# A minibinder for the DjlA N-terminal domain

The target is a co-chaperone DjlA N-terminal domain-containing protein from Hydrogenophaga.

Target sequence: MKAYSVNSPEAAARVLAMAMLADGQYSMTEIRALDRQQAPERLGLSPEAFKAVVDDFCQDLLLAGGGQWTGVVDPAIRDQLMSEVTDRGLQDLILLQCETLMLSDGHLADGEVELLDALSAAWRRPVLV

Starting binder: SLAVRIARAWKDYFEDVADNEDPLERFSFDEAKSFVQNFIRDNVGQDVLDGMSETDIDFLTLQAIVYALFV

The predicted pose of the binder on its target:
Amino acid sequence: MKAYSVNSPEAAARVLAMAMLADGQYSMTEIRALDRQQAPERLGLSPEAFKAVVDDFCQDLLLAGGGQWTGVVDPAIRDQLMSEVTDRGLQDLILLQCETLMLSDGHLADGEVELLDALSAAWRRPVLV
Amino acid sequence: SLAVRIARAWKDYFEDVADNEDPLERFSFDEAKSFVQNFIRDNVGQDVLDGMSETDIDFLTLQAIVYALFV
């Protein structure tokens, strides 16, 4: 799996992509909420660069699952992604975007709660409401 | 690209449904995958769909979910 520079827009975008994919339950309401907030642009990433990050990340997820999406992000991948973001301001922005994905329709899946808890614990940050 | 077309189709479908009744919808990966397969069959060709591996279909489905953020 590619290593991005610490606190790069690409590293941040990959955490957001992980949040979008994390629990096997997807919501266009949540995706539309992020679109309205211009989430990739706020991370400092052009649409073309974001697509390149997504393509590489999806390939890594499939390789980890033996050529199929297993429904979960491998813990080693998750830990690498979290280690690439150390700036507190960037962490706060990513957590806000992740929470937008998870709260926009008023429902939280167990996998979404677990991801937020993992991010909060790894970055020593409270979960925003 | 095909992922962009699928993501746009999802967004259009969801906006149309939300205007009439907002279904409480989370959709599973399998449901997203079915949408992708149906889109390819209906808009590209059954022969193209028949030539795709399961890995190809899973990759395209993951791409389209995340690409929906941009379209």

However plausible, the structures and binding effects described here are predictions, not measurements.

## Helix 4 and the target's helical face

The first candidate changes the binder from L to Q at position 24, F to Y at 59 and I to S at 65. It is predicted to keep roughly the affinity of the starting design.

Q24, in a loop, gains contact with target D105. On helix 4, Y59 still rests against target C58, Q59 and L62 and adds a hydrogen bond to the backbone of target D55. The small, polar S65, however, gives up nearly all of isoleucine's packing against target L21 and Y26. Gains and losses may cancel, and the starting design remains the current lead.

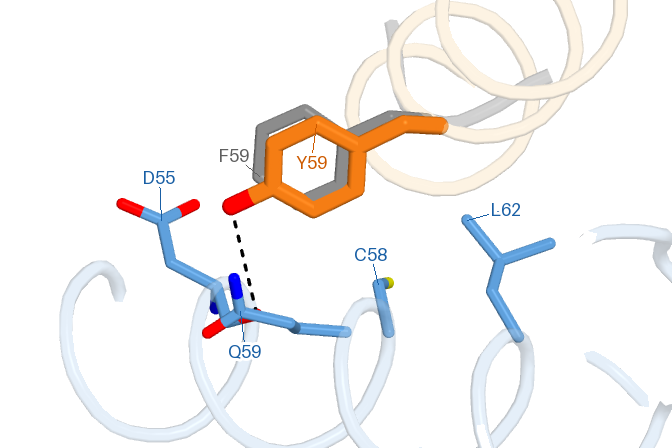
F to Y at position 59, with the old side chain gray, the new one orange, and target D55, C58, Q59 and L62 blue. Dashes in these pictures mark polar contacts in a single prediction; some don't hold up in repeat predictions, and the text doesn't count them.

The next candidate combines F to K at position 14, D to H at 22 and Y to D at 67. Its predicted recognition of the target is poorer than the current lead's.

Y67 lies against target K51 and V54 and hydrogen-bonds to target D55. Aspartate forms a salt bridge with that lysine, but leaves the valine and puts a negative charge beside target D55. On helix 1, K14 keeps target M28 but loses T29 and R32, while position 22 makes no lasting contact either way. Repulsion and reduced packing are both plausible costs.

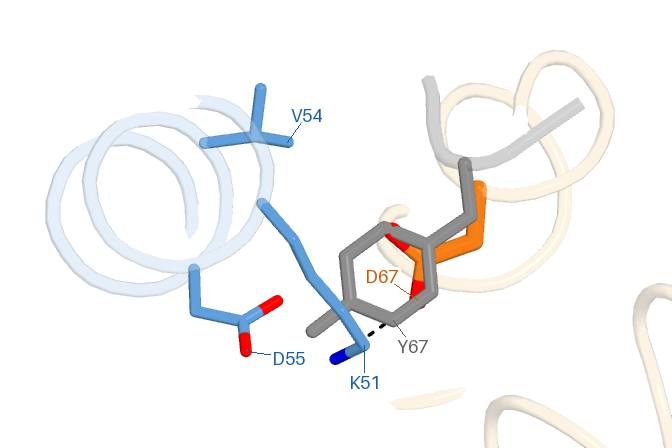
Y to D at position 67, with target K51, V54 and D55.

A single replacement follows, L to A at position 62. The modelled bond with the target is far weaker than in the current lead.

The binder's L62 sits among target L21, C58, L62 and W69, a nonpolar pocket. Alanine reaches only target C58 and W69, and its lone methyl group probably leaves much of the pocket empty.

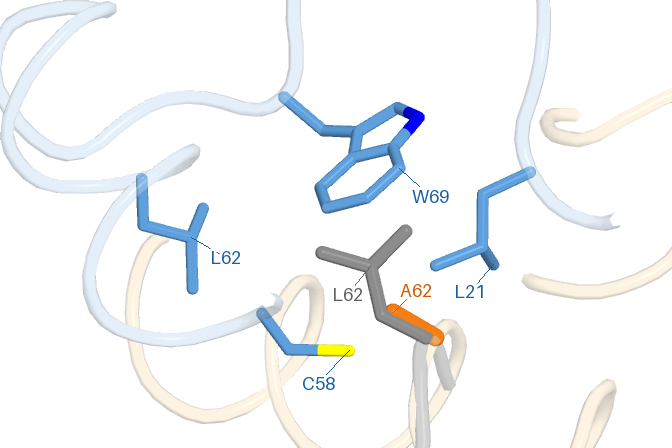
L to A at position 62, with target L21, C58, L62 and W69.

## Helix 1 and the C-terminal half of helix 4

Another candidate carries F to M at position 14, F to V at 27 and F to M at 70. It is expected to gain affinity for the target.

M14 keeps target M28 and exchanges T29 and R32 for S27. V27 loses the ring's packing against target Y26 but preserves the backbone hydrogen bond to it. M70 meets the same target residues as phenylalanine, P40, P47 and F50, where a flexible chain may settle more easily.

Elsewhere, binder E15 and A18 reach target M28, and binder D19 forms a salt bridge with target R32, although these contacts also appear in the first candidate without a net benefit. No replacement can be credited alone, and all three pass into the new lead.

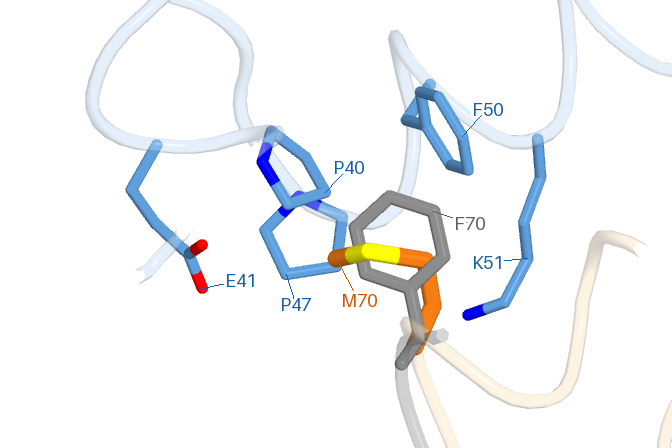
F to M at position 70, with target P40, E41, P47, F50 and K51.

The next replacement is V to L at position 66. Computed recognition of the target improves over the current lead.

Valine touches target A17, L21, F50 and V54. Leucine trades F50 for M20 and keeps the others. Its longer reach probably fills this nonpolar hollow better, and leucine generally suits a helix better than the beta-branched valine. L66 is carried forward in the current lead.

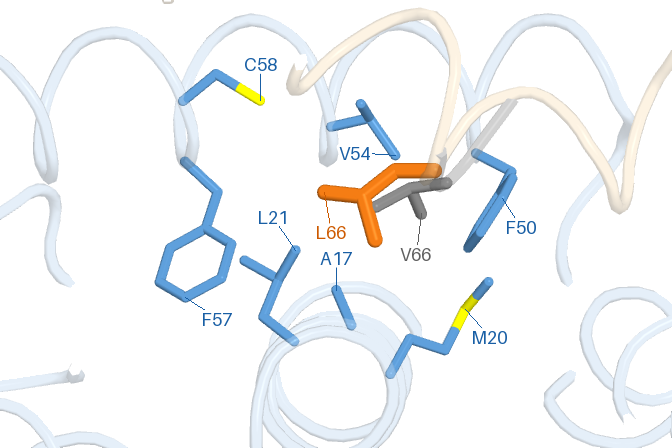
V to L at position 66, with target A17, M20, L21, F50 and V54.

A further candidate has D to E at position 19, Q to R at 63 and L to Y at 66. Its bond with the target is predicted to be weaker than the current lead's.

E19 loses the salt bridge to target R32, and R63 rests on target C58 in place of hydrogen-bonding to target D55. Y66 retains leucine's partners, adds target C58 and hydrogen-bonds to the backbone of target A17. The lost polar links may outweigh these additions, or the ring may crowd the hollow.

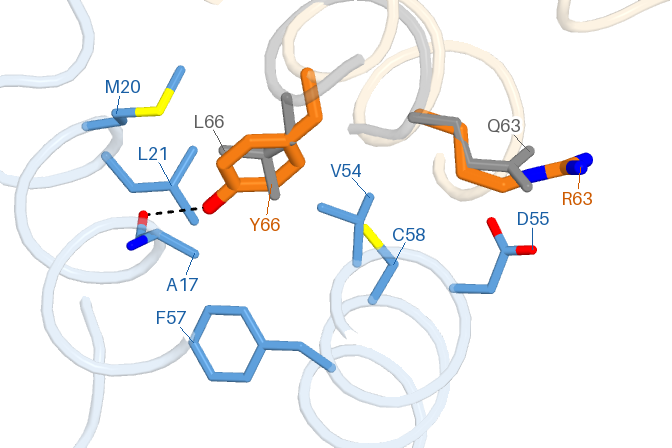
L to Y at position 66 and Q to R at 63, with target A17, M20, L21, V54, D55 and C58.

## Around target W69

The following candidate brings V to R at position 4, V to H at 27 and L to W at 62. It is predicted to lose much of its affinity.

R4 gains a salt bridge with target E48, and H27 preserves the backbone bond to target Y26. W62 keeps all of leucine's partners and adds target L61. Farther away, binder M14 loses target S27 and binder M70 loses target P47, so the bulky indole may be disturbing how the binder sits.

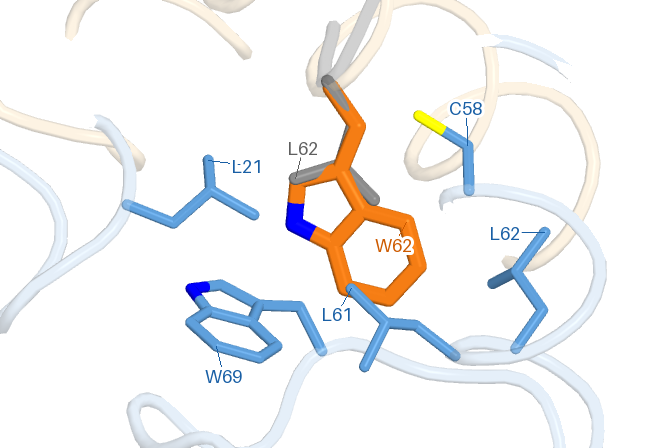
L to W at position 62, with target L21, C58, L61, L62 and W69.

With D to F at position 58 alone, modelled recognition is poorer than in the current lead.

D58, on helix 4, hydrogen-bonds to the backbone of target W69. Phenylalanine cannot make that bond and instead lies against target L62, Q68 and W69. At the pocket's edge, a directed polar link appears to be worth more than added nonpolar surface.

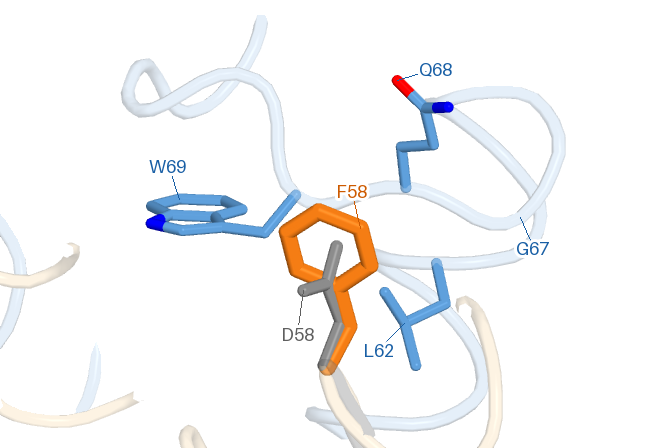
D to F at position 58, with target L62, G67, Q68 and W69.

## The tip of helix 4

The next candidate joins R to S at position 26, Q to D at 63 and L to W at 69. Its computed bond with the target is far weaker than the current lead's.

S26 hydrogen-bonds to target Q25 but no longer reaches target H107. D63 pairs with target K51, yet sets a like charge near target D55, where glutamine offers a hydrogen bond. W69 adds target L16 and I31 to leucine's partners, M20, L34, P40 and F50. Meanwhile, binder K11 loses its salt bridge to target D35, and binder F29 its backbone bond to target G24. Repulsion and crowding could both contribute.

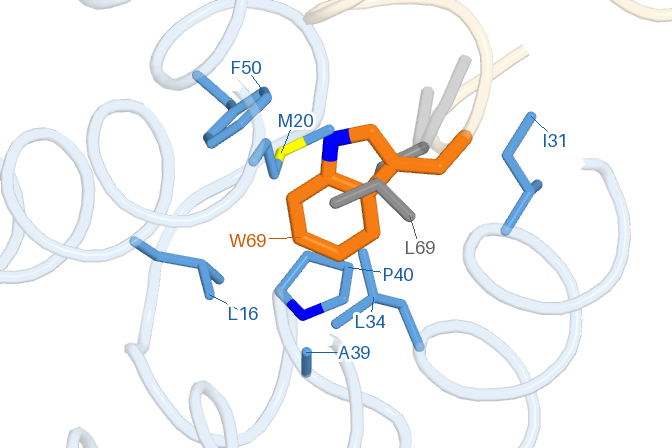
L to W at position 69, with target L16, M20, I31, L34, P40 and F50.

The candidate with A to K at position 68 is expected to lose affinity relative to the current lead.

Both side chains touch only target I31, so the contacts alone do not explain the loss. Lysine may pay for bringing a charge against a nonpolar residue without gaining a salt bridge.

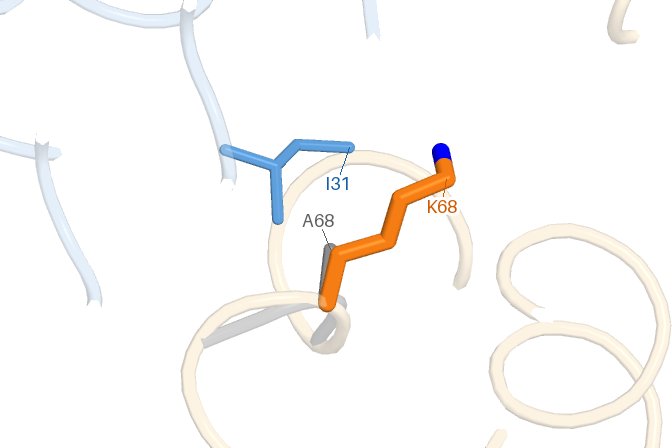
A to K at position 68, with target I31.

## The flanks of helix 4

Another candidate makes the replacements F to M at position 29, D to S at 58 and L to I at 66. Predicted recognition is far poorer than in the current lead.

M29, on helix 2, keeps the backbone bond to target G24 and adds contact with target Y26. S58 touches target L62 but loses the hydrogen bond to target W69, as F58 does. I66 returns to valine's pattern, meeting target F50 and missing M20. These two losses echo earlier comparisons, though their shares cannot be separated.

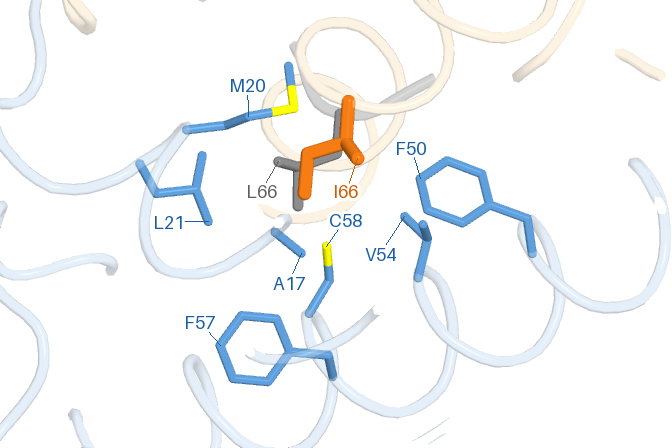
L to I at position 66, with target A17, M20, L21, F50 and V54.

With D to A at position 19, Q to R at 63 and Y to F at 67, the modelled bond with the target is much weaker than in the current lead.

A19 cannot form the salt bridge to target R32. F67 stays against target K51 and V54 but lacks the hydroxyl that bonds to target D55. R63 does form a salt bridge with that aspartate here, but apparently this does not compensate.

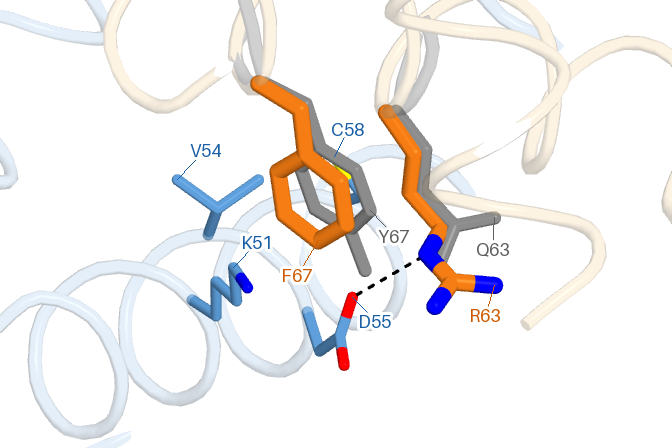
Q to R at position 63 and Y to F at 67, with target K51, V54, D55 and C58.

## The nonpolar pockets and the binder loop

The candidate with only L to F at position 62 is predicted to lose affinity.

Phenylalanine meets the same four target residues as leucine, while binder R26 loses target H107. The contacts say little about the cause, but a flat, rigid ring may match the pocket less well than a branched aliphatic chain.

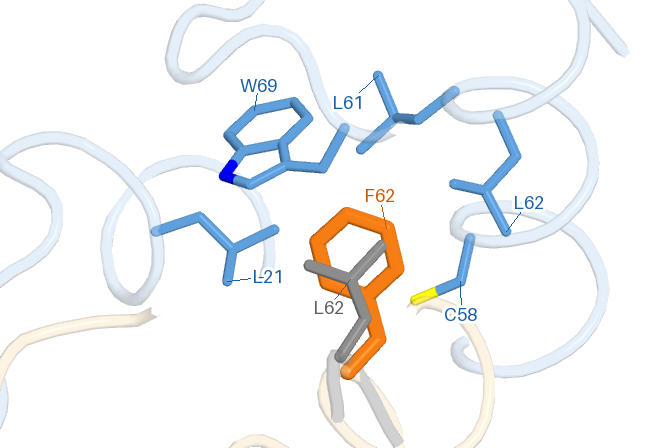
L to F at position 62, with target L21, C58, L61, L62 and W69.

Next come E to T at position 15, T to S at 55 and L to R at 62. Computed recognition falls far below that of the current lead.

The candidate cannot be placed reliably on the target, so its contacts are unknown. In the lead, E15 touches target M28, T55 hydrogen-bonds to the backbone of target G67, and binder L62 fills its nonpolar pocket. Burying arginine's charge there is a likely difficulty.

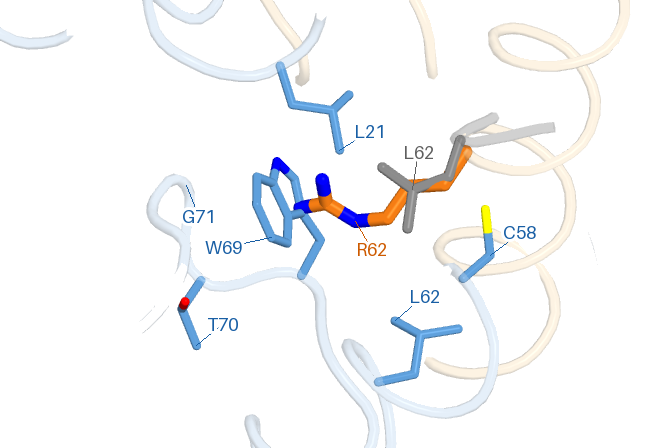
L to R at position 62, laid onto the current lead's pose, with target L21, C58, L62 and W69.

A further candidate has V to F at position 27, Y to L at 67 and L to P at 69. Its predicted bond with the target is far weaker than the current lead's.

Again, no trustworthy arrangement of the complex emerges. L67 cannot supply tyrosine's hydrogen bond to target D55. Proline may distort the end of helix 4 and forfeit leucine's packing against target M20, L34, P40 and F50. F27, present in the starting design, is a less likely cause.

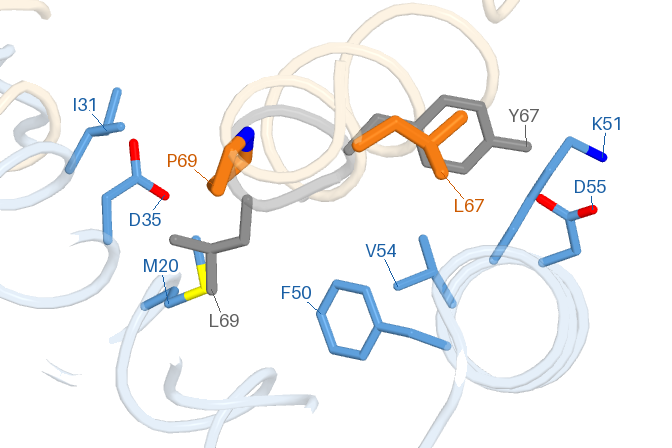
L to P at position 69 and Y to L at 67, laid onto the current lead's pose, with target M20, F50, K51, V54 and D55.

The candidate with R to Q at position 26, V to R at 27 and L to V at 62 is expected to lose a great deal of affinity.

Q26 stays against target Q25 and exchanges contact with target H107 for a hydrogen bond to target D105. R27 keeps the backbone bond to target Y26. V62, like alanine, falls short of the target's L62, suggesting an underfilled pocket, although the loop replacements may also matter.

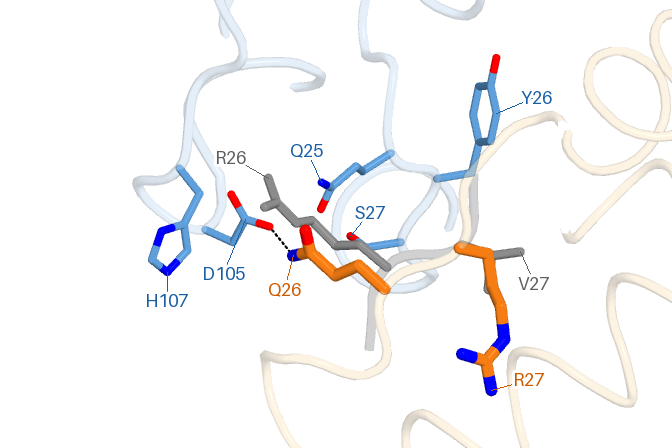
R to Q at position 26 and V to R at 27, with target Q25, Y26, S27, D105 and H107.

With L to K at position 62 alone, predicted recognition is far poorer than in the current lead.

No dependable bound structure is obtained. Leucine's partners, target L21, C58, L62 and W69, offer no opposite charge, so lysine would probably have to shed its water with little in return.

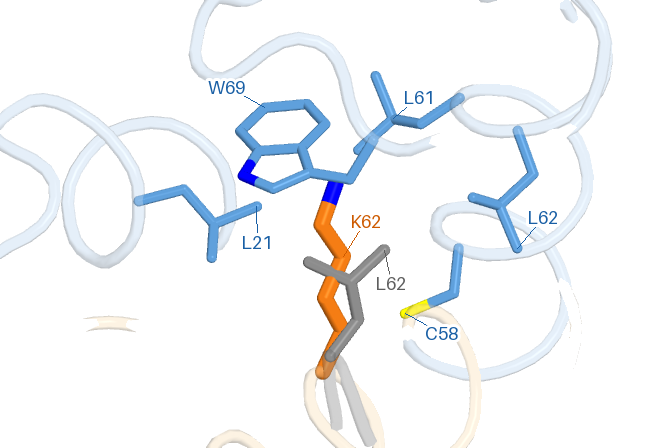
L to K at position 62, laid onto the current lead's pose, with target L21, C58, L61, L62 and W69.

## The interface as a whole

The best design carries F to M at position 14, F to V at 27, V to L at 66 and F to M at 70. It is predicted to bind far better than the starting design, and its interface is modelled with confidence.

Final binder: SLAVRIARAWKDYMEDVADNEDPLERVSFDEAKSFVQNFIRDNVGQDVLDGMSETDIDFLTLQAILYALMV

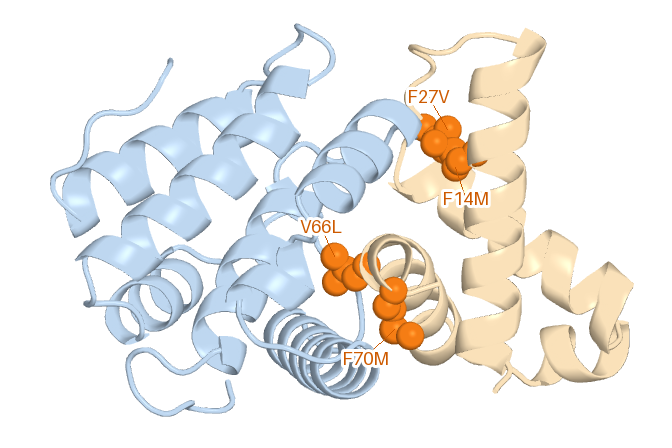
The whole final complex, with the target pale blue, the binder pale orange and the side chains that differ from the start as orange spheres.

The predictions favor a binder whose helix 4 presents medium-sized aliphatic side chains to the target's nonpolar face. Position 62 is the clearest case: every smaller, aromatic or positively charged alternative tried fares worse than leucine, with alanine, phenylalanine and lysine each tested alone. Leucine is also preferred to valine at 66, where it reaches target M20. Leucine at 69, methionine at 14 and 70, and valine at 27 are supported only by combined replacements.

Around this core, the favored design keeps specific polar links. Binder D58 bonds to the backbone of target W69, the neutral Q63 and Y67 bond to target D55, and D19 pairs with target R32. The backbone at binder positions 27 and 29 holds target Y26 and G24. The predictions argue against trading the bond at 58 for nonpolar bulk and against positive charge at 62 or 68. Less directly, they also discourage acidic side chains beside target D55, and tryptophan or proline at position 69.